A loop tryptophan, flanked in the fold by cysteines and a phenylalanine, is the landmark of this site on the YkgJ family cysteine cluster protein from Chlamydiia.

Target sequence: MSEKRIPMFNEPEKEPLWYTQGLSFECTGCGQCCTGAPGYVWISAEEISLLASHLNLSLDQFSEKYLRKVGNRFSLREHPQTFDCVFLKDKKCEVYAFRPKQCRTFPWWPQLLKSRKDWEEAAIRCEGMRSNAPAVPFETIQHQLSIQASL

Starting minibinder, 87 residues: QLLPSLKAAFSLAALAAAFADDFDEELEDEMEDDLRYIRDWGLSEADYSEYMQRRMEYYRRQGASARMLRRMRLFMRMVLRRLRASQ

Modelled complex:
């Protein structure tokens, strides 16, 4: 029996997801996820109504100030020189409590979770991804991913 | 490569749909939105052109096709033509 066949070397039929133990995250309000690159913040009709009401604007007023149409969807606008989200001011989101689902689910996005490398690259800019906060459990991450998928 | 932002959901498919070849009512709405945006921010033609060029370069690095980038350039030109006509 000198040839020890350790079953574990013969057996993983599939690889577990790389973050099954959870991932540390806690937003610090650094603002880096709201700027730095052109992009879209997709916003649903329900979210538009909620934000417009919060800001005491009619839907038309809100649309003119804050939205751009992209095919069949609406996105928040961005500052043309900095690519800041239209609600980013002084490194803070002015409507943080009313963030669209896309923003509310960050960093739990397929694009960031597809590999440890992608996660670590995003963490260069996002202080909350580099935090020592308690790990967010795998089940919570998967729930956030399901919300993101509905976008 | 620029890092993802909350704005960067990286939807090249959605962007391609927005700049489809065929004219439709949704494209007109997008041009009107950009015209209002130009007025609200006080952008010059050069400012808007630079904004769109920086967007096109970013999406090029993200893997956008030459066809999609050409359509974005055409859209930019349509907006600028409308802006000049509205003086």
């Amino acid at each position: 029996m000198s040839e020890k066949r350790i079953p574990m070397f013969n057996e993983p039929e599939k690889e577990p997801l790389w973050y099954t133990q959870g991932l540390s995250f806690e937003c610090t309000g650094c603002g880096q996820c709201c700027t730095g690159a052109p992009g879209y913040v997709w916003i649903s009709a329900e979210e538009i109504s909620l934000l417009a009401s919060h800001l005491n604007l009619s839907l038309d007023q809100f649309s003119e100030k804050y939205l751009r149409k992209v095919g069949n969807r609406f996105s928040l606008r961005e500052h043309p020189q900095t690519f800041d989200c239209v609600f980013l001011k002084d490194k803070k989101c002015e409507v943080y409590a009313f963030r669209p689902k896309q923003c509310r689910t960050f960093p739990w996005w397929p694009q960031l979770l597809k590999s440890r490398k992608d996660w670590e690259e995003a963490a260069i800019r996002c202080e909350g991804m580099r935090s020592n906060a308690p790990a967010v459990p795998f089940e919570t991450i998967q729930h956030q991913l399901s919300i993101q998928a509905s976008l | 490569q620029l890092l993802p932002s909350l704005k960067a959901a990286f939807s090249l498919a959605a962007l391609a749909a927005a700049f489809a070849d065929d004219f439709d009512e949704e494209l007109e709405d997008e041009m009107e939105d950009d015209l209002r945006y130009i007025r609200d921010w006080g952008l010059s033609e050069a400012d808007y052109s630079e904004y769109m060029q920086r967007r096109m370069e970013y999406y090029r690095r993200q893997g956008a096709s030459a066809r999609m980038l050409r359509r974005m350039r055409l859209f930019m030109r349509m907006v600028l033509r409308r802006l000049r006509a509205s003086q």

None of these binders was made or assayed, so every structure and outcome is a prediction. Each round edited the incumbent, the best design up to then.

Round 1 tried Leu6Phe+Ala9Phe+Gln62Tyr+Leu83Phe. In the binder's N-terminal loop, Leu6 lay against target Cys33, Phe106 and Trp109, while Ala9 only grazed the surface; helical Gln62 and Leu83 had no steady partner. The variant was predicted to be a stronger binder and became the incumbent. Phe6 extended its reach to target residues including Ala122, Arg125 and Cys126, Phe9 covered Trp109, Gln111 and Leu112, and Tyr62 hydrogen-bonded to the target's Pro38 backbone. Phe83 stayed unengaged. Fuller burial of the hydrophobic patch probably helped, though no single edit can take the credit.

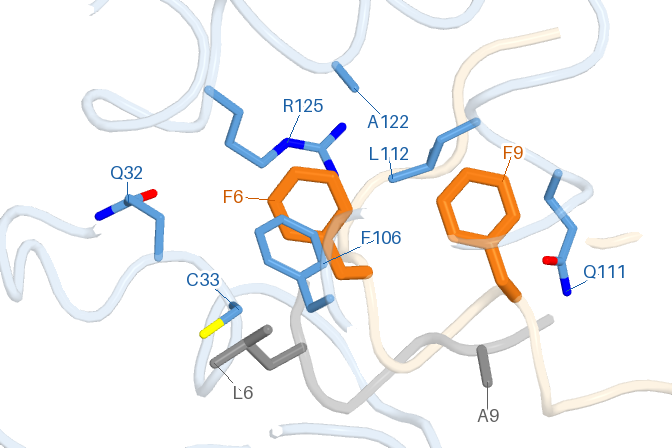
Leu6Phe+Ala9Phe near target Cys33, Phe106 and Leu112, with the old binder overlaid on the new pose, old side chains gray, new ones orange and target residues blue. Here and below, any dashes link polar atoms that lie close in one sampled model; the text counts only contacts that most of the models share.

Round 2 was Lys7Leu+Tyr58Phe. The binder's loop Lys7 had a salt bridge to target Glu78 and hydrogen bonds to the Ala37 and Phe83 backbones; its third-helix Tyr58 rested on target Ala37, Pro38 and Phe83. The modelled complex bound far less tightly than the incumbent's. Leu7 touched only target Val41, and Phe58 lost Phe83. Leucine cannot replace an ammonium group's bonds, which was probably the larger cost.

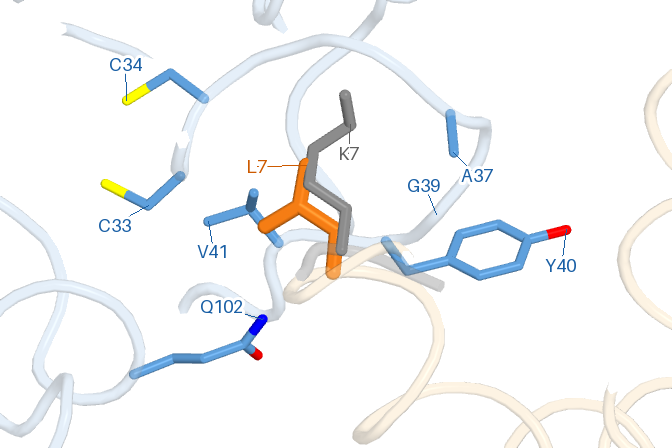
Lys7Leu beside target Ala37, Tyr40 and Val41.

Round 3, Lys7Tyr+Tyr51Phe, changed the same lysine along with third-helix Tyr51, which hydrogen-bonded to target Arg68 and leaned on Pro80 and Phe83. The pair was predicted to render the binder far less potent. It could not be placed reliably, so blaming the lost charge or hydroxyl is conjecture.

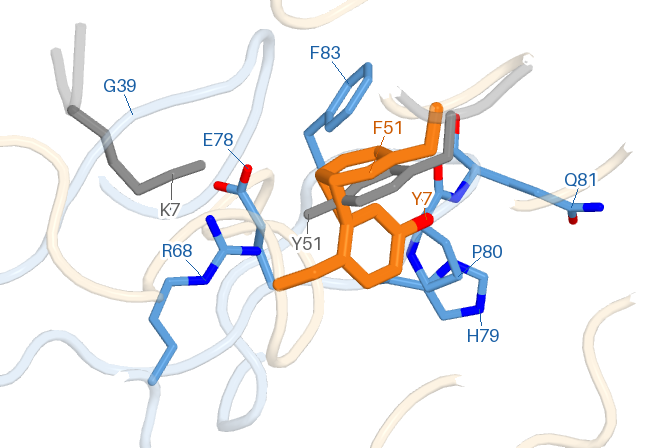
Lys7Tyr+Tyr51Phe laid onto the earlier pose, near target Arg68, Glu78 and Phe83.

Round 4 was Asp40Gly+Arg55Pro. Second-helix Asp40 had paired with target Arg77, and third-helix Arg55 lay on target Pro38 and Phe83 while hydrogen-bonding to Tyr40. The computed effect was strongly unfavorable for binding. No trustworthy pose emerged, but glycine and proline both destabilize helices, so the fold may have suffered.

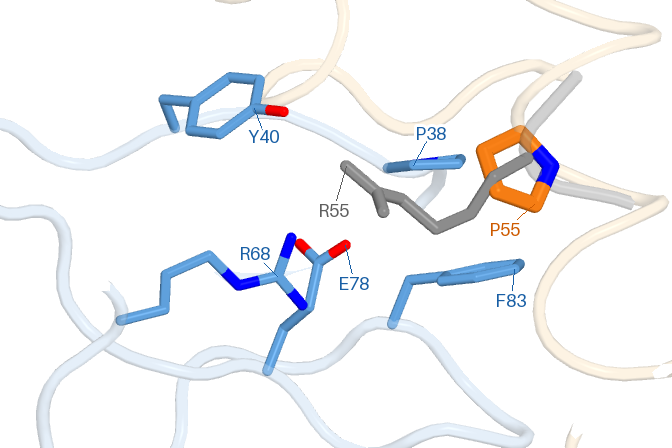
Arg55Pro laid onto the earlier pose, near target Pro38, Tyr40 and Phe83.

Round 5 put Glu26Tyr+Asp40Phe into the second helix, replacing an unengaged glutamate and the partner of target Arg77. The change was modelled as affinity-enhancing and was kept. Tyr26 settled on target Gly71 and Asn72, and Phe40 on target Lys65. A ring can cover a lysine's aliphatic stem, and the added packing apparently outweighed the salt bridge.

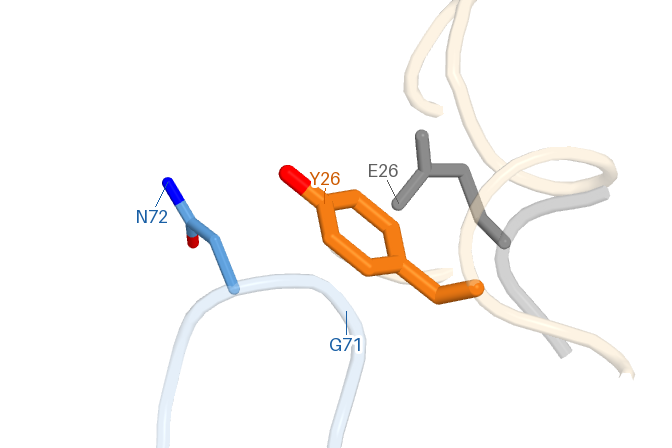
Glu26Tyr beside target Gly71 and Asn72.

Round 6 tried Leu3Pro+Glu30Asn. The backbone of binder Leu3 had hydrogen-bonded to target Arg125, and second-helix Glu30 to the target's Gly71 backbone. This binder outperformed the incumbent in predicted binding and replaced it. Pro3 kept its bond, binder Pro4 also bonded to Arg125, and Leu2 gained target Leu112 and Asp118. Asn30 switched to the target's Lys69 backbone, while binder Tyr26 lost its packing. Proline may have stiffened the loop in a useful shape.

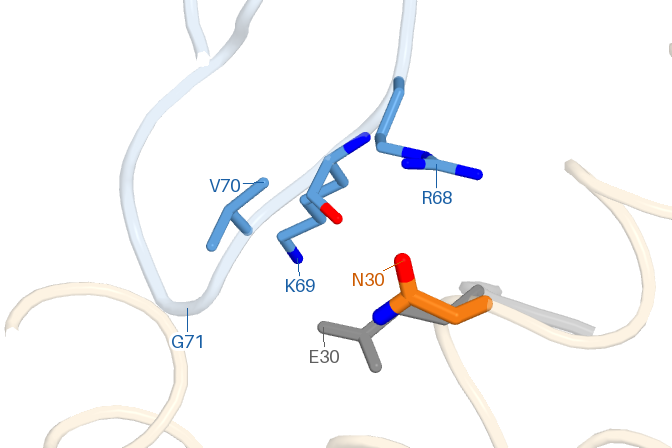
Glu30Asn beside target Lys69, Val70 and Gly71.

Round 7 combined Ser11Ala+Tyr51Phe+Arg55Gln+Tyr58Leu. First-helix Ser11 had only brushed the target, while the other three surrounded target Phe83. The variant was predicted to be a much weaker binder. Ala11 touched target Tyr40, but the hydrogen bonds to Arg68 and Tyr40 vanished and third-helix packing thinned, which likely explains the drop.

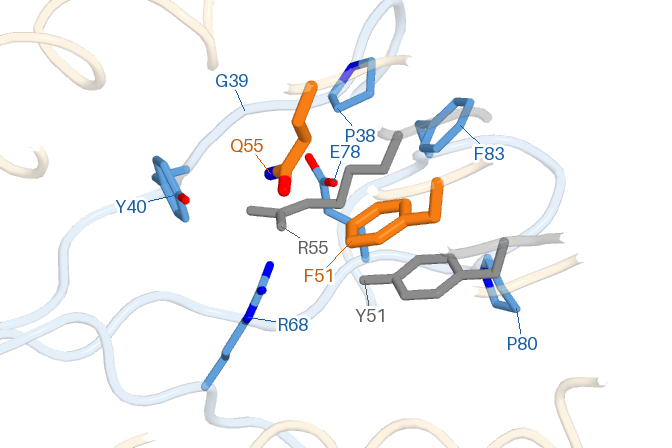
Tyr51Phe+Arg55Gln among target Tyr40, Arg68 and Phe83.

Round 8 was Arg36Ser+Arg55Glu. Second-helix Arg36 had rested on target Glu64, and Arg55 sat near the like charge of target Arg68. The modelled complex bound far less tightly. Glu55 did form a salt bridge with Arg68, but lost target Tyr40 and Phe83; Ser36 hardly reached Glu64, and the pose shifted. Matching charges apparently could not repay what the arginines had supplied.

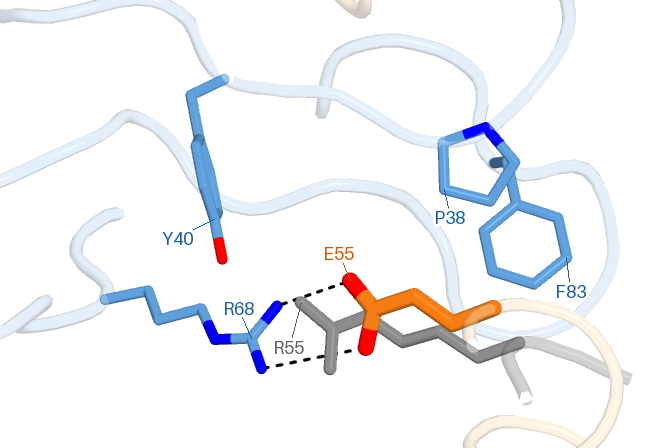
Arg55Glu among target Pro38, Tyr40, Arg68 and Phe83.

Round 9 tried Gln1His+Tyr59Leu. Terminal Gln1 had grazed target Glu121, and third-helix Tyr59 hydrogen-bonded to target Tyr40. The edits were expected to leave the binder far less potent. Neither new residue held a contact, and the lost tyrosine bond seems the likelier cause.

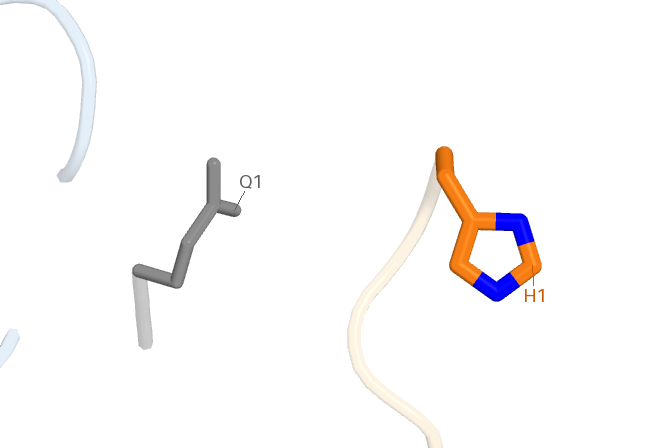
Gln1His, with the old binder overlaid on the new pose and no target residue near enough to draw.

Round 10 rewrote the loop with Leu2Arg+Pro4Lys+Ser5Thr+Lys7Tyr. Leu2 had lain on target Leu112, Asp118, Glu121 and Ala122, Pro4 and Ser5 on target Ala37, and Lys7 in its polar network. The computed effect was strongly unfavorable. Arg2 and Thr5 held nothing, Lys4 skimmed target Arg125, and Tyr7 bonded only to the target's Cys33 backbone. The loop had probably lost its anchoring.

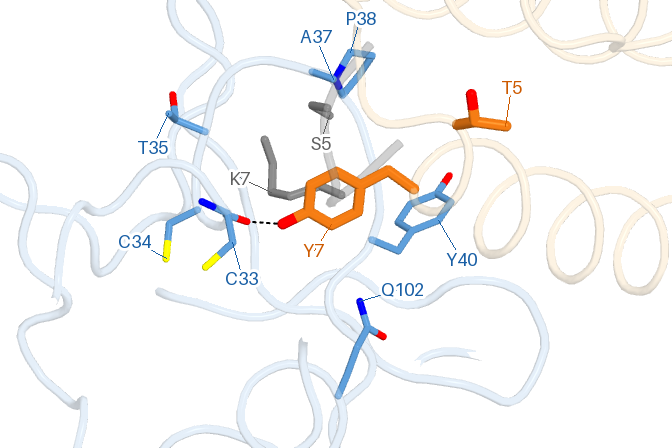
Lys7Tyr+Ser5Thr near target Cys33, Ala37 and Tyr40.

Round 11 was Leu2Pro+Phe40Gln+Trp41Phe+Tyr58Arg. These positions had covered target Leu112, Lys65, His79 with Pro80, and Phe83, respectively. The change was modelled as sharply affinity-reducing. Phe41 kept the tryptophan's partners and Gln40 hydrogen-bonded to target Arg77, but Pro2 disengaged and Arg58 lost Phe83. Reduced nonpolar burial is a plausible reason.

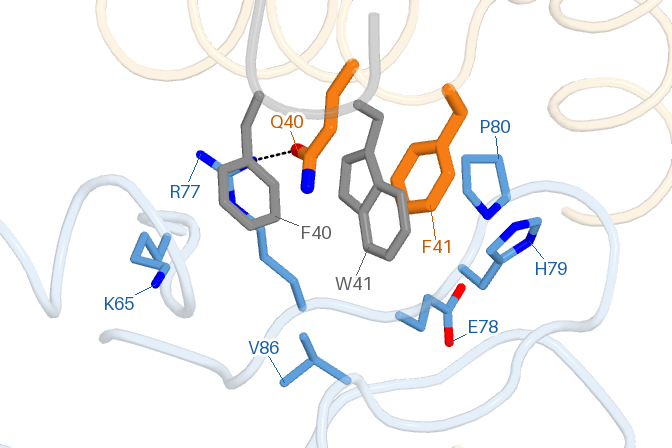
Trp41Phe+Phe40Gln near target Lys65, Arg77, His79 and Pro80.

Round 12 tried Arg54Leu+Tyr59Ile in the third helix, where the old side chains hydrogen-bonded to the target's Gln81 backbone and Tyr40. This binder fell far short of the incumbent in predicted binding. Leu54 retained the arginine's contact with target Phe83, and Ile59 found no partner. Both bonds were gone, suggesting that hydrophobicity alone does not satisfy this face.

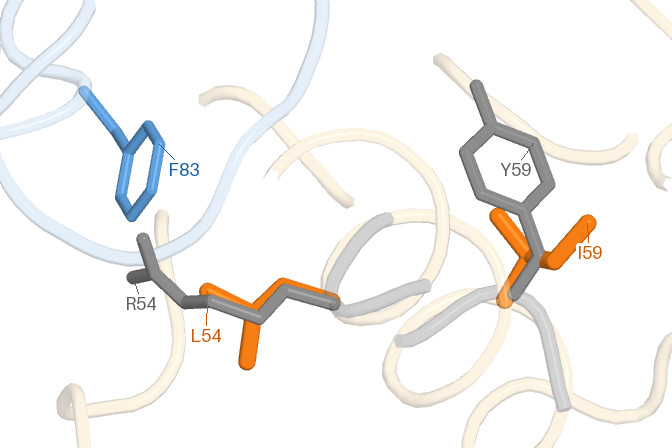
Arg54Leu+Tyr59Ile near target Phe83, with the old binder overlaid on the new pose.

Round 13 combined Pro3Val+Pro4Glu+Phe6Val+Asp34Val. The proline backbones had bonded to target Arg125, Phe6 filled the hydrophobic patch, and second-helix Asp34 bridged target Arg68 and Arg77. The variant was predicted to be a weaker binder. Val34 lost its bridges, and Val6 traded target Ala122, Arg125 and Cys126 for Gln102 and Cys103. Val3 found target Leu112 and Ala122, and Glu4 paired with Arg125, perhaps cushioning the loss.

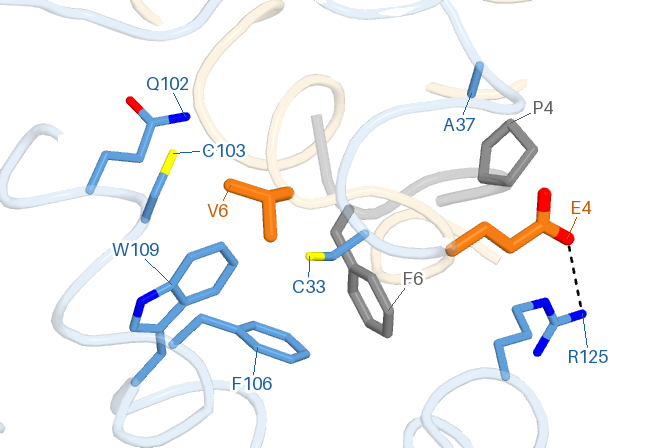
Phe6Val+Pro4Glu near target Cys33, Trp109 and Arg125.

Round 14 was Phe6Leu+Asn30Tyr, replacing the ring in that patch and the asparagine bonded to the target's Lys69 backbone. The modelled complex bound far less tightly. Tyr30 engaged target Lys69, Val70 and Gly71, but Leu6 reached only target Cys33, Phe106 and Trp109. As in round 1, leucine looked too small to span the patch.

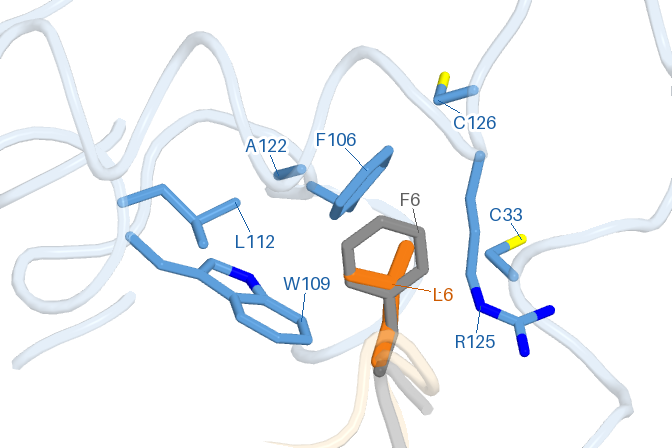
Phe6Leu among target Phe106, Trp109, Ala122 and Arg125.

Round 15, Tyr26Glu+Phe40Asp, reversed round 5. By then Tyr26 only brushed target Lys69, while Phe40 still covered target Lys65. The computed effect was unfavorable for binding. Glu26 gained a salt bridge to Lys69 and touched target Gly71 and Asn72, whereas Asp40 merely grazed target Glu64. That hints that the ring at position 40 mattered more.

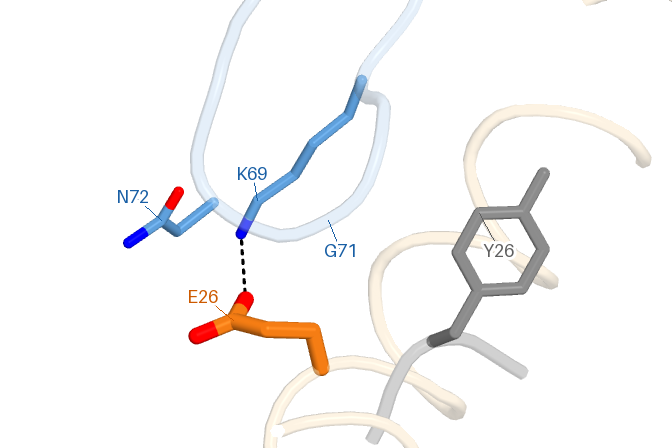
Tyr26Glu beside target Lys69, Gly71 and Asn72.

Round 16 tried Ser5Asp+Phe6Val+Lys7Asn+Tyr26Phe. The three loop residues had held the target's Ala37 loop and Trp109 patch, while Tyr26 was peripheral. The edits were expected to make the binder far less potent. The pose shifted, leaving Asp5 free, Asn7 scarcely in contact, Val6 on target Gln111 and Phe26 on target Val70. Removing the ring and the lysine together probably unseated the loop.

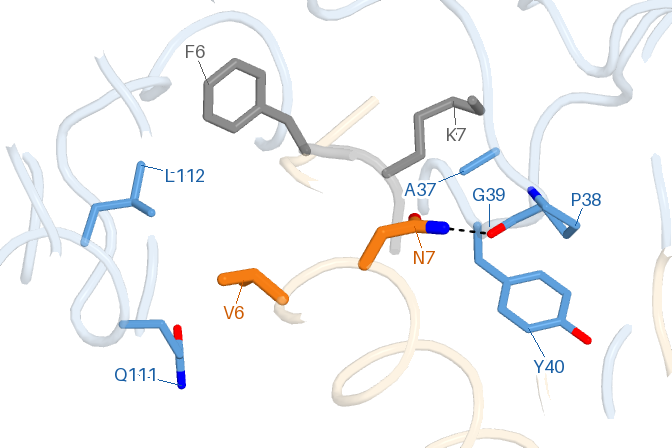
Lys7Asn+Phe6Val near target Ala37, Tyr40 and Gln111, with the old binder overlaid on the new pose.

Round 17 was Pro4Arg+Phe9Tyr. Pro4 had engaged target Ala37 and Arg125, and Phe9 target Trp109, Gln111 and Leu112. This binder underperformed the incumbent in predicted binding. Tyr9 kept the same partners, but Arg4 only skimmed Arg125 and binder Leu2 lost packing. A looser loop or charge repulsion could be responsible.

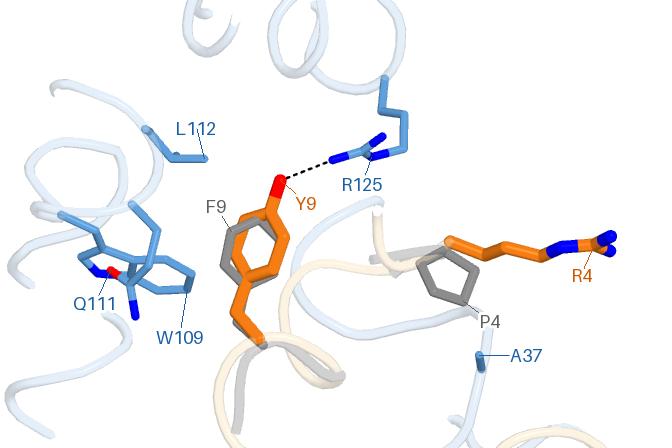
Phe9Tyr+Pro4Arg near target Trp109, Leu112 and Arg125.

The best design came from round 6 and was predicted to bind far better than the start. It carried Leu3Pro+Leu6Phe+Ala9Phe+Glu26Tyr+Glu30Asn+Asp40Phe+Gln62Tyr+Leu83Phe.

Final sequence: QLPPSFKAFFSLAALAAAFADDFDEYLEDNMEDDLRYIRFWGLSEADYSEYMQRRMEYYRRYGASARMLRRMRLFMRMVLRRFRASQ

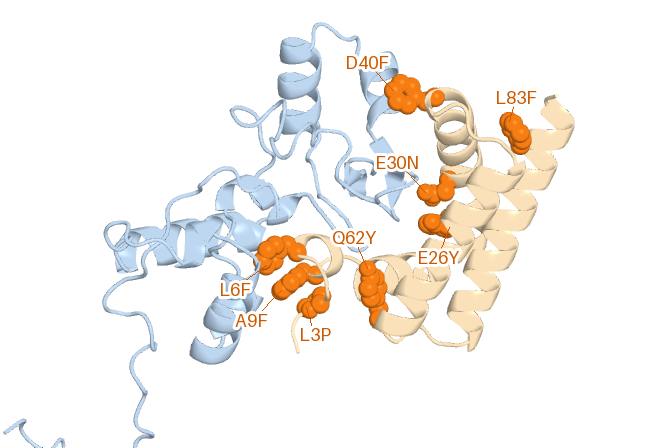
The final complex, with the target pale blue, the binder pale orange and side chains differing from the start as orange spheres.

No edit was tried alone, so preferences at single positions are inferences. In the binder's loop, the predictions favor Phe6 and Phe9 around target Trp109, leucine at 2, prolines at 3 and 4, and Lys7 to meet target Glu78 and the nearby backbone. In the second helix, they favor an aromatic at 40 and an acid at 34 facing the target's arginines. In the third, they favor Tyr51, Arg54, Arg55, Tyr58, Tyr59 and Tyr62, which together supply packing and hydrogen bonds around target Pro38, Tyr40 and Phe83. They argue against replacing Lys7, shrinking Phe6, putting helix breakers in the contact helices, and trading the third helix's hydrogen bonds for plain hydrophobes or a tempting salt bridge.